# A minibinder for an Arcicella dehydratase, swap by swap

The surface covered by this 71-residue minibinder combined an exposed, largely hydrophobic strand with neighboring loops and a helix bearing acidic side chains. It belonged to the 3-hydroxymyristoyl/3-hydroxydecanoyl-(acyl carrier protein) dehydratase from Arcicella. All structures and binding changes here were computed, not measured.

Target sequence: MNILEIDLLVNVDNVANFLPQQAPFIMVDSLLETTENTAISQFLVKSDNVLVNDGILQESGLIENIAQTIALKAGYESVLRNEKPQVGFIVQIKDLSILDFPKIGDVITTKIEILMNLQQMLVIKGESFCDEKVLAICEMRVFLDNPTKA

Starting binder: NRRNWSLQILLRMAQVRGSYVSRRGGEEAARELGRPADEFVAAVERADDDDEEEAEEAYIRYMRLIYKYQQ

Structure prediction before any mutation:
């Protein structure tokens, strides 16, 4: 997927403002597109990433990237409403399939789709790619916490 | 056993973040994170396929503290 740089909704320079996570545990760089129930993100695998080992992003990095794409969508929408990013917790991972691991220098494109919205519980399908090759597919259940904004 | 598959992944992810935050957060963070981390490990050990609620609650409690002290 080729993404025009001028169409980024969130970029690497401001992504942290939309997430509850902080460096060095941010596993998403940009939000390219969002609709009511979908989002697309990108993420460059850097050599100093805390979840890189032996030149590849580990299983947990792929899972965080999918989860943080969900968080980034929700955070972007919250900022549009002048609210702080919402905290979500992965409470279940189902049907996880990891077909390949990305290497240092790879750019991961991740697509998520909200399959069900049960108020404070989201059921989401996530799929990550590099150069048209599928890396990971899973379904996640995410609990949306409502902590005090202060 | 596949029984704790999802919980084992969540445990490993939380341990990486928790260790980092505990080391950088000073004495208060190290003190506040230790018991919740141990309680999460213990809850994962007690969980089975039909009853993961204790482990999910322990996970959320631990993650809330990780978010509190990550700054």
């Amino acid at each position: 997927m080729n993404i025009l740089e001028i169409d980024l909704l969130v970029n690497v320079d401001n992504v942290a403002n939309f997430l509850p996570q902080q460096a060095p545990f941010i596993m998403v760089d940009s939000l390219l597109e969002t609709t009511e129930n979908t989002a697309i993100s990108q993420f460059l695998v850097k050599s100093d990433n805390v979840l890189v080992n032996d030149g590849i992003l580990q299983e947990s990095g792929l899972i965080e990237n999918i989860a943080q794409t969900i968080a980034l969508k929700a955070g972007y929408e919250s900022v549009l409403r002048n609210e702080k990013p919402q905290v979500g917790f992965i409470v279940q991972i189902k049907d996880l399939s990891i077909l390949d691991f990305p290497k240092i220098g790879d750019v991961i494109t991740t697509k998520i789709e909200i399959l069900m919205n049960l108020q404070q519980m989201l059921v989401i399908k996530g799929e990550s790619f590099c150069d048209e090759k599928v890396l990971a597919i899973c379904e996640m259940r995410v609990f949306l916490d409502n902590p005090t904004k202060a | 056993n596949r029984r704790n598959w999802s919980l084992q992944i969540l445990l490993r992810m939380a341990q990486v973040r928790g260790s980092y935050v505990s080391r950088r957060g000073g004495e208060e963070a190290a003190r506040e994170l230790g018991r919740p981390a141990d309680e999460f490990v213990a809850a994962v050990e007690r969980a089975d396929d039909d009853d993961e609620e204790e482990a999910e609650e322990a996970y959320i409690r631990y993650m809330r503290l990780i978010y509190k002290y990550q700054q």

Binder helix 1 ran from the target's I93 past its E59 and E64 to F25. Helix 3 lay over the target's F89 and V91 and ended near its P20–Q22 loop. Each candidate carried one or two swaps in the binder and was compared with the parent, the best design at that point.

## Y67E + Q71N

Binder Y67 touched the target's P20, V87 and F89 and hydrogen-bonded to its Q21, while binder Q71 rested on target Q22. The predicted outcome was a less stable complex. No reliable pose emerged, perhaps because glutamate put a charge where a ring had covered nonpolar surface.

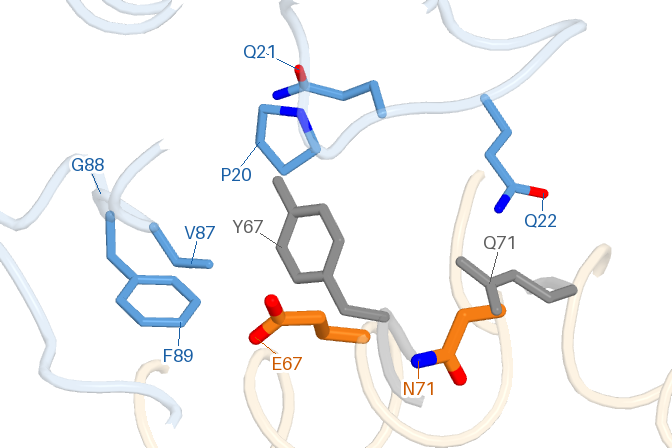
Y67E + Q71N near target Q21, Q22, V87 and F89, with old side chains gray, new ones orange and target residues blue. Only one of the repeated predictions is pictured each time, with dashes for its possible hydrogen bonds; the discussion ignores those that don't recur across predictions.

## Y67V

The same tyrosine, between the target's Q21 and F89, was swapped alone. This change decreased the binder's predicted affinity, and the pose was again uncertain. Hydrophobicity alone seemed insufficient: valine lacks tyrosine's reach and hydroxyl.

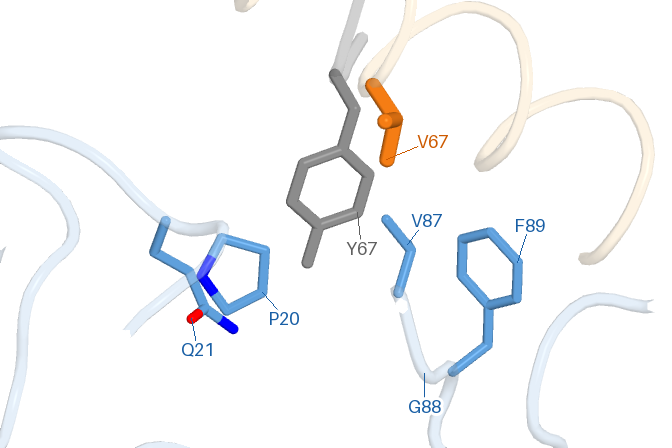
Y67V near target P20, Q21, V87 and F89.

## R12G + E56Y

Binder R12 formed a salt bridge with target E59, and binder E56 only grazed target V91. For this pair, predicted binding improved, and the candidate became the parent.

Y56 lay across the target's I90, V91 and Q92 and hydrogen-bonded to the I93 backbone, while G12 made no lasting contact. Binder W5 gained target I98, and binder S6 lost its hydrogen bond to target I93. Covering the strand probably outweighed losing the salt bridge, though neither swap was isolated.

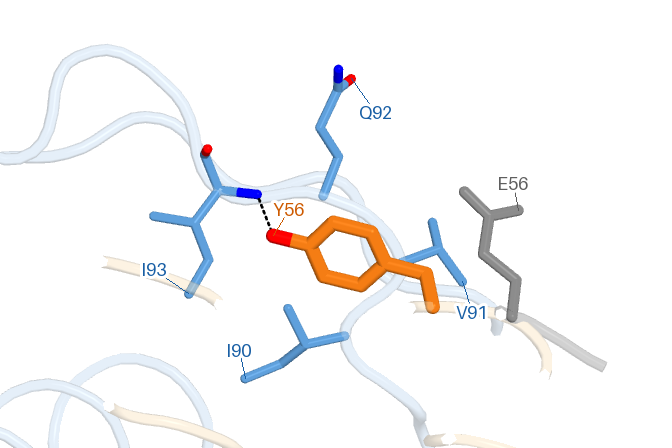
E56Y beside target I90, V91, Q92 and I93.

## Y20E + Y59N

Binder Y20 leaned on the target's P24 and F25, and binder Y59 on its I90. The candidate was expected to bind far more weakly than the parent. It had no dependable pose, plausibly because both nonpolar patches lost their aromatic cover.

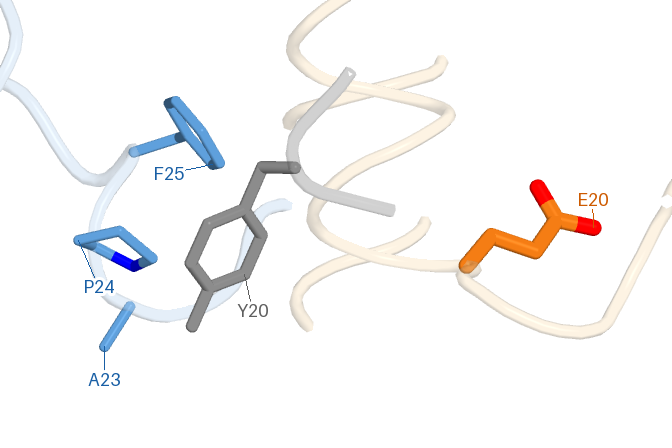
Y20E, laid onto the parent's pose, near target A23, P24 and F25.

## Y20M + Y67G

These swaps removed the binder's rings from target P24 and F25 and from the patch around target Q21 and F89. The modelled candidate engaged the target much less strongly and could not be placed with confidence. Glycine strips away the side chain and tends to loosen helices, so methionine's share of the loss was unclear.

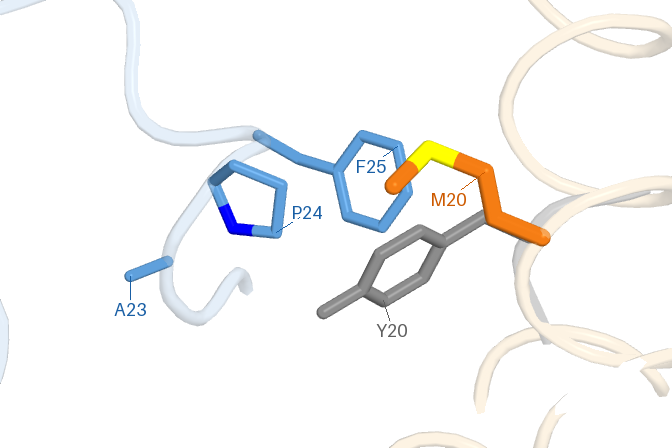
Y20M near target A23, P24 and F25.

## Y56R + Y59P

Binder Y56 covered the target's I90–I93 stretch, with binder Y59 also touching I90. The computed outcome was a greatly destabilized complex with no trustworthy pose. Proline probably disrupted helix 3, and arginine may have suited the strand poorly.

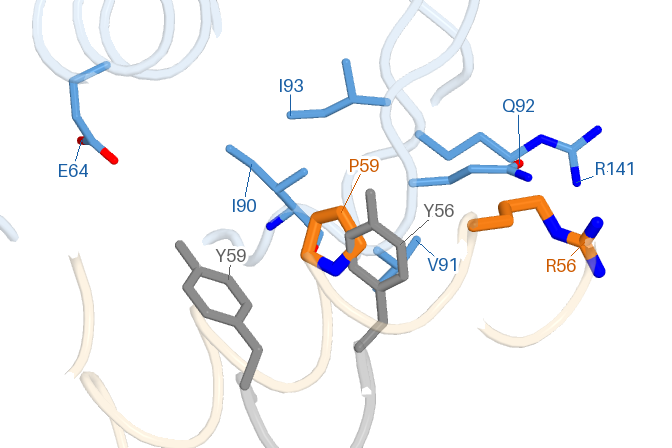
Y56R + Y59P, laid onto the parent's pose, near target E64, I90–I93 and R141.

## S6A

Binder S6 sat against target I93, no longer hydrogen-bonding to it. The swap raised predicted affinity and was carried forward. A6 kept the same contact, presumably with better helix propensity and no unsatisfied hydroxyl beside a hydrophobic residue.

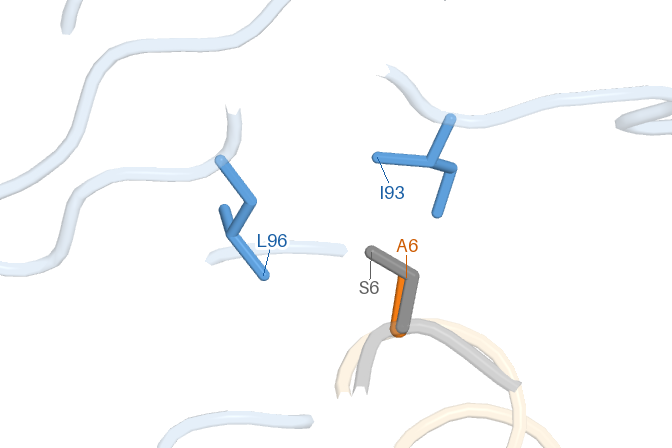
S6A beside target I93 and L96.

## I9M + L10K

Binder I9 contacted the target's E59, S60 and I63, and binder L10 its I90 and I93. With these swaps, modelled binding worsened sharply, and no convincing pose remained. Burying lysine's charge between isoleucines was a likely cause, though methionine was not tested alone.

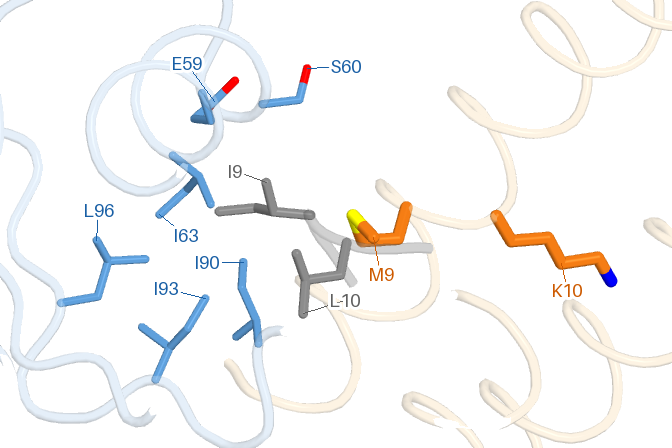
I9M + L10K, laid onto the parent's pose, near target S60, I63, I90 and I93.

## V16T + Q70Y

Binder V16 touched target F25, while binder Q70 touched target Q22 and hydrogen-bonded to the P20 backbone. Much weaker binding than the parent's was predicted.

T16 barely reached target F25. Y70 contacted that ring and bonded to the target backbone at Q22 and A23 instead, and binder R17 gained a salt bridge to target E64. These contacts did not explain so large a loss.

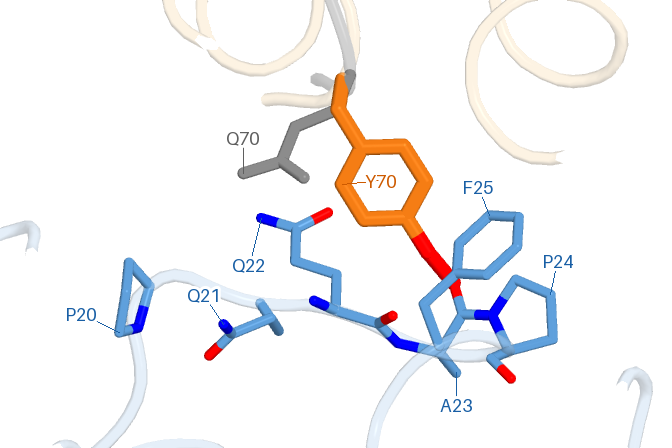
Q70Y beside the target loop from P20 to F25.

## W5F

Binder W5 rested on the target's L96 and I98. The candidate engaged the target about as strongly as the parent in the prediction, so tryptophan stayed. F5 kept both partners, suggesting that a smaller ring sufficed.

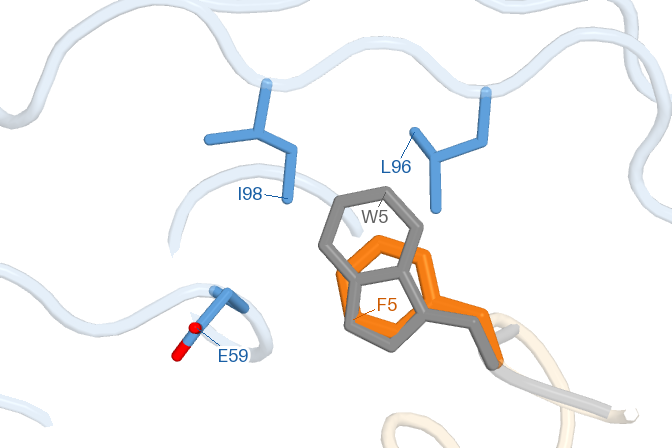
W5F near target E59, L96 and I98.

## A6V

Binder A6 lay against target I93. The predicted effect of this swap was to destabilize the complex. V6 reached target L96 as well, but its branched side chain may have crowded the site or weakened the helix.

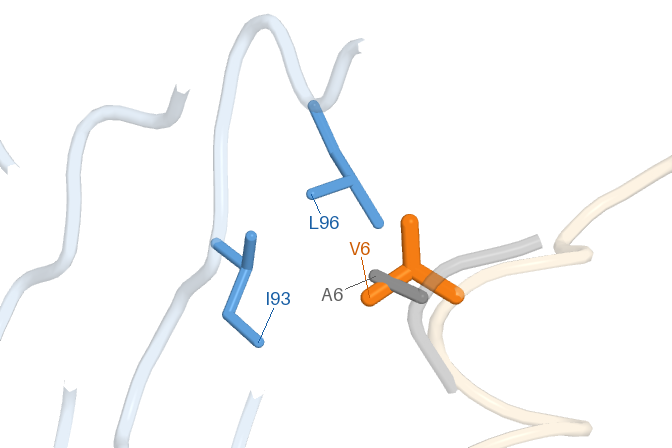
A6V beside target I93 and L96.

## R17Y

Binder R17 touched target F25. This change increased the binder's computed affinity and gave a new parent.

Y17 kept target F25, added L51 and hydrogen-bonded to E64. Binder M13 also gained target L51, and binder V16 shifted from target F25 to V50 and L51, while binder Y67 lost target P20. Tyrosine apparently suited a site offering nonpolar surface for its ring and a carboxylate for its hydroxyl.

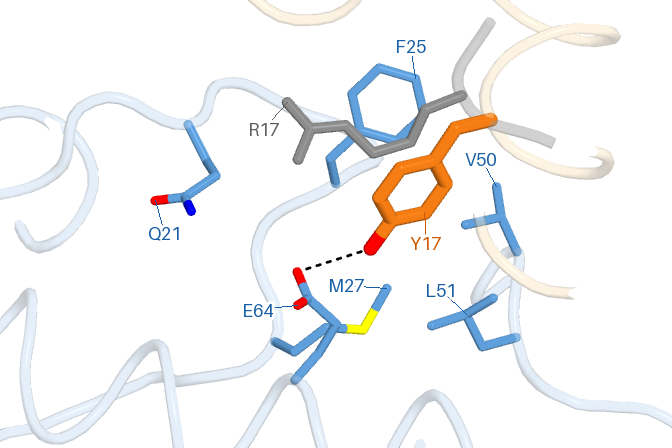
R17Y among target F25, V50, L51 and E64.

## I60P + Y67H

Binder I60 covered the target's F89 and V91, and binder Y67 still bridged its Q21, V87 and F89. Here predicted binding deteriorated greatly. P60 retained only target F89 and H67 only target V87, while binder Q70 lost its bond to target P20. A proline-distorted helix and a smaller ring could both have contributed.

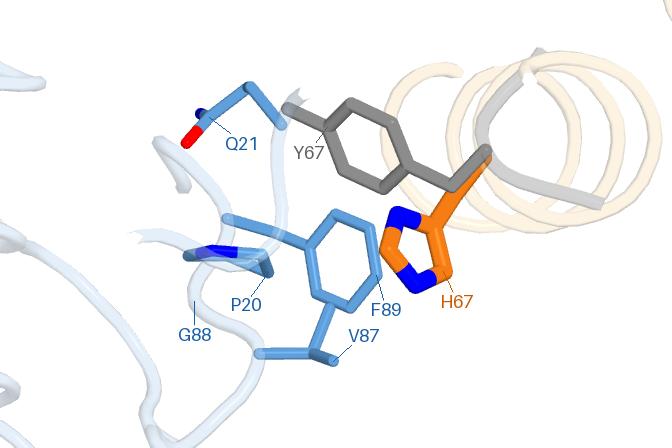
Y67H near target P20, Q21, V87 and F89.

## R64W + Q70I

Binder R64 lay on target F89 and formed a salt bridge with D145. Binder Q70 now hydrogen-bonded to the target backbone at both P20 and Q22. The candidate was expected to bind far less well than the parent.

W64 touched the target's V87 and F89 without the salt bridge. I70 touched target F25 and bonded to Q22 through its own backbone only. Losing glutamine's amide probably hurt, and tryptophan's bulk may have added to the cost.

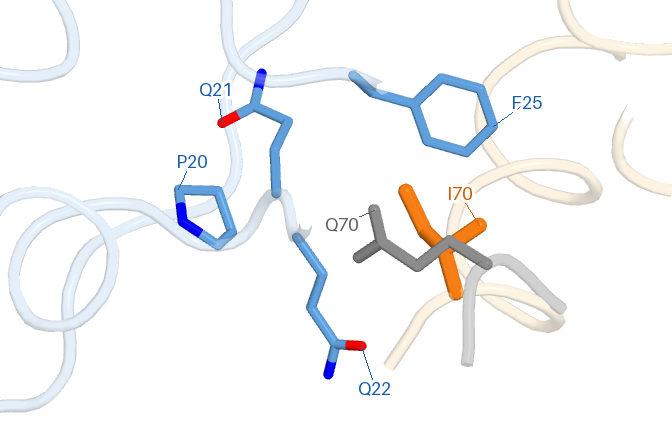
Q70I near target P20, Q21, Q22 and F25.

## Q70L

Binder Q70, nestled against the target's P20–Q22 loop and F25, was swapped alone. The modelled candidate engaged the target less strongly than the parent. L70 kept only target F25, and binder Q71 left target Q22. Leucine is similar in size but cannot form side-chain hydrogen bonds, which pointed to the amide's importance.

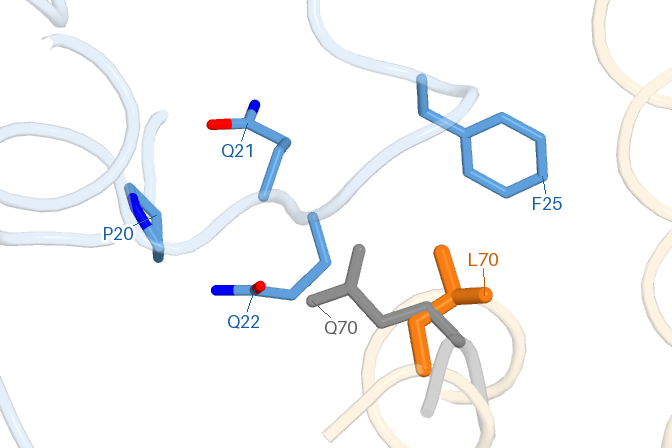
Q70L near target P20, Q21, Q22 and F25.

## V21L + R64Q

Binder V21 touched target F25, and binder R64 engaged the target's F89 and D145. The complex's predicted stability was essentially unchanged, and the parent stayed. L21 and Q64 kept their respective aromatic partners. The lost salt bridge therefore seemed dispensable, unless leucine compensated for it.

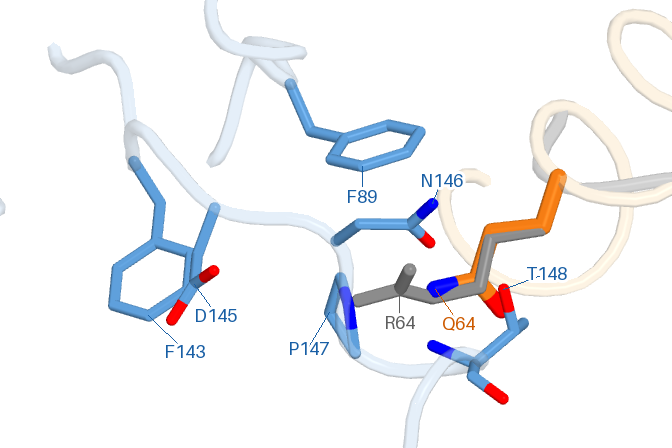
R64Q near target F89, F143 and D145.

## A6Y + Y17D

Binder A6 faced target I93, while binder Y17 joined the target's F25, L51 and E64. Together these swaps greatly lowered predicted affinity and left the pose unresolved. Tyrosine was probably too large at position 6, and aspartate could have repelled target E64.

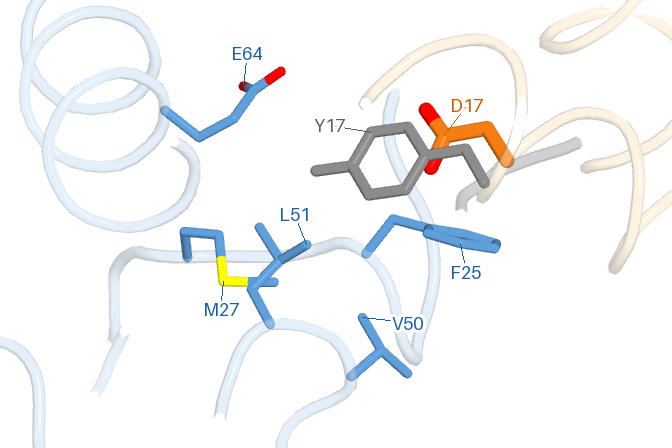
Y17D near target F25, L51 and E64.

## Y56T + R64Y

Binder Y56 spanned the target's I90–I93, and binder R64 contacted its F89 and D145. For this pair, computed binding was far worse. T56 reached only target V91, bonding to its backbone, while Y64 kept target F89 without the salt bridge. Reduced strand coverage was a plausible cause, although a ring at position 64 could also have been responsible.

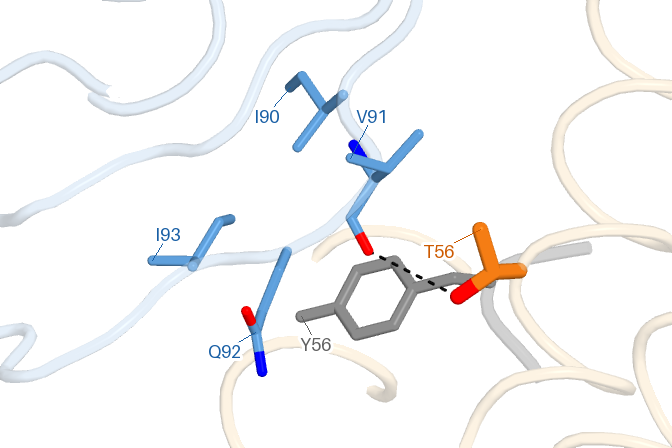
Y56T beside target I90, V91, Q92 and I93.

## The best design

The best design carried S6A + R12G + R17Y + E56Y. It was predicted to bind far better than the start, with a confidently modelled interface.

Final sequence: NRRNWALQILLGMAQVYGSYVSRRGGEEAARELGRPADEFVAAVERADDDDEEEAYEAYIRYMRLIYKYQQ

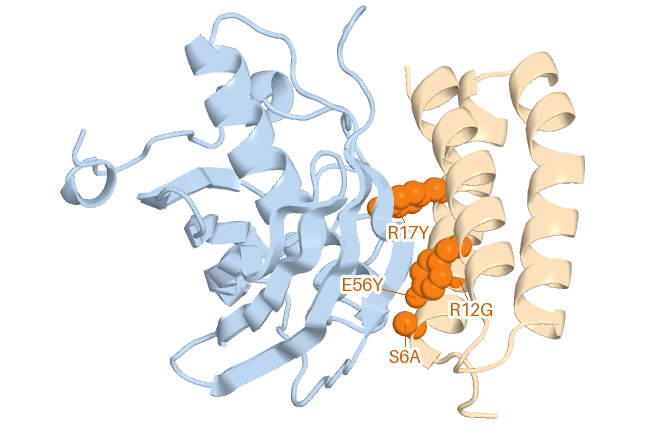
The final complex, with the target pale blue, the binder pale orange and side chains that differ from the start as orange spheres.

## What this target wants

The predictions favored nonpolar coverage supported by well-placed hydrogen bonds. On binder helix 1, that meant an aromatic at position 5 over target L96 and I98, a small alanine at 6 against target I93, and tyrosine at 17 between target F25, L51 and E64. On helix 3, it meant tyrosine at 67 across target Q21, V87 and F89, and glutamine at 70 against the target's loop backbone.

Paired swaps gave less direct support for the binder's Y56 along the target strand, Y20 on target F25, and hydrophobic residues at 9, 10 and 60. The salt bridges from binder positions 12 and 64 appeared expendable.

The predictions disfavored extra bulk at binder position 6, shortening Y67 and losing the amide at 70. Candidates with proline in helix 3, a ring at 64 or new charges on nonpolar patches also fared poorly, though each carried a second swap.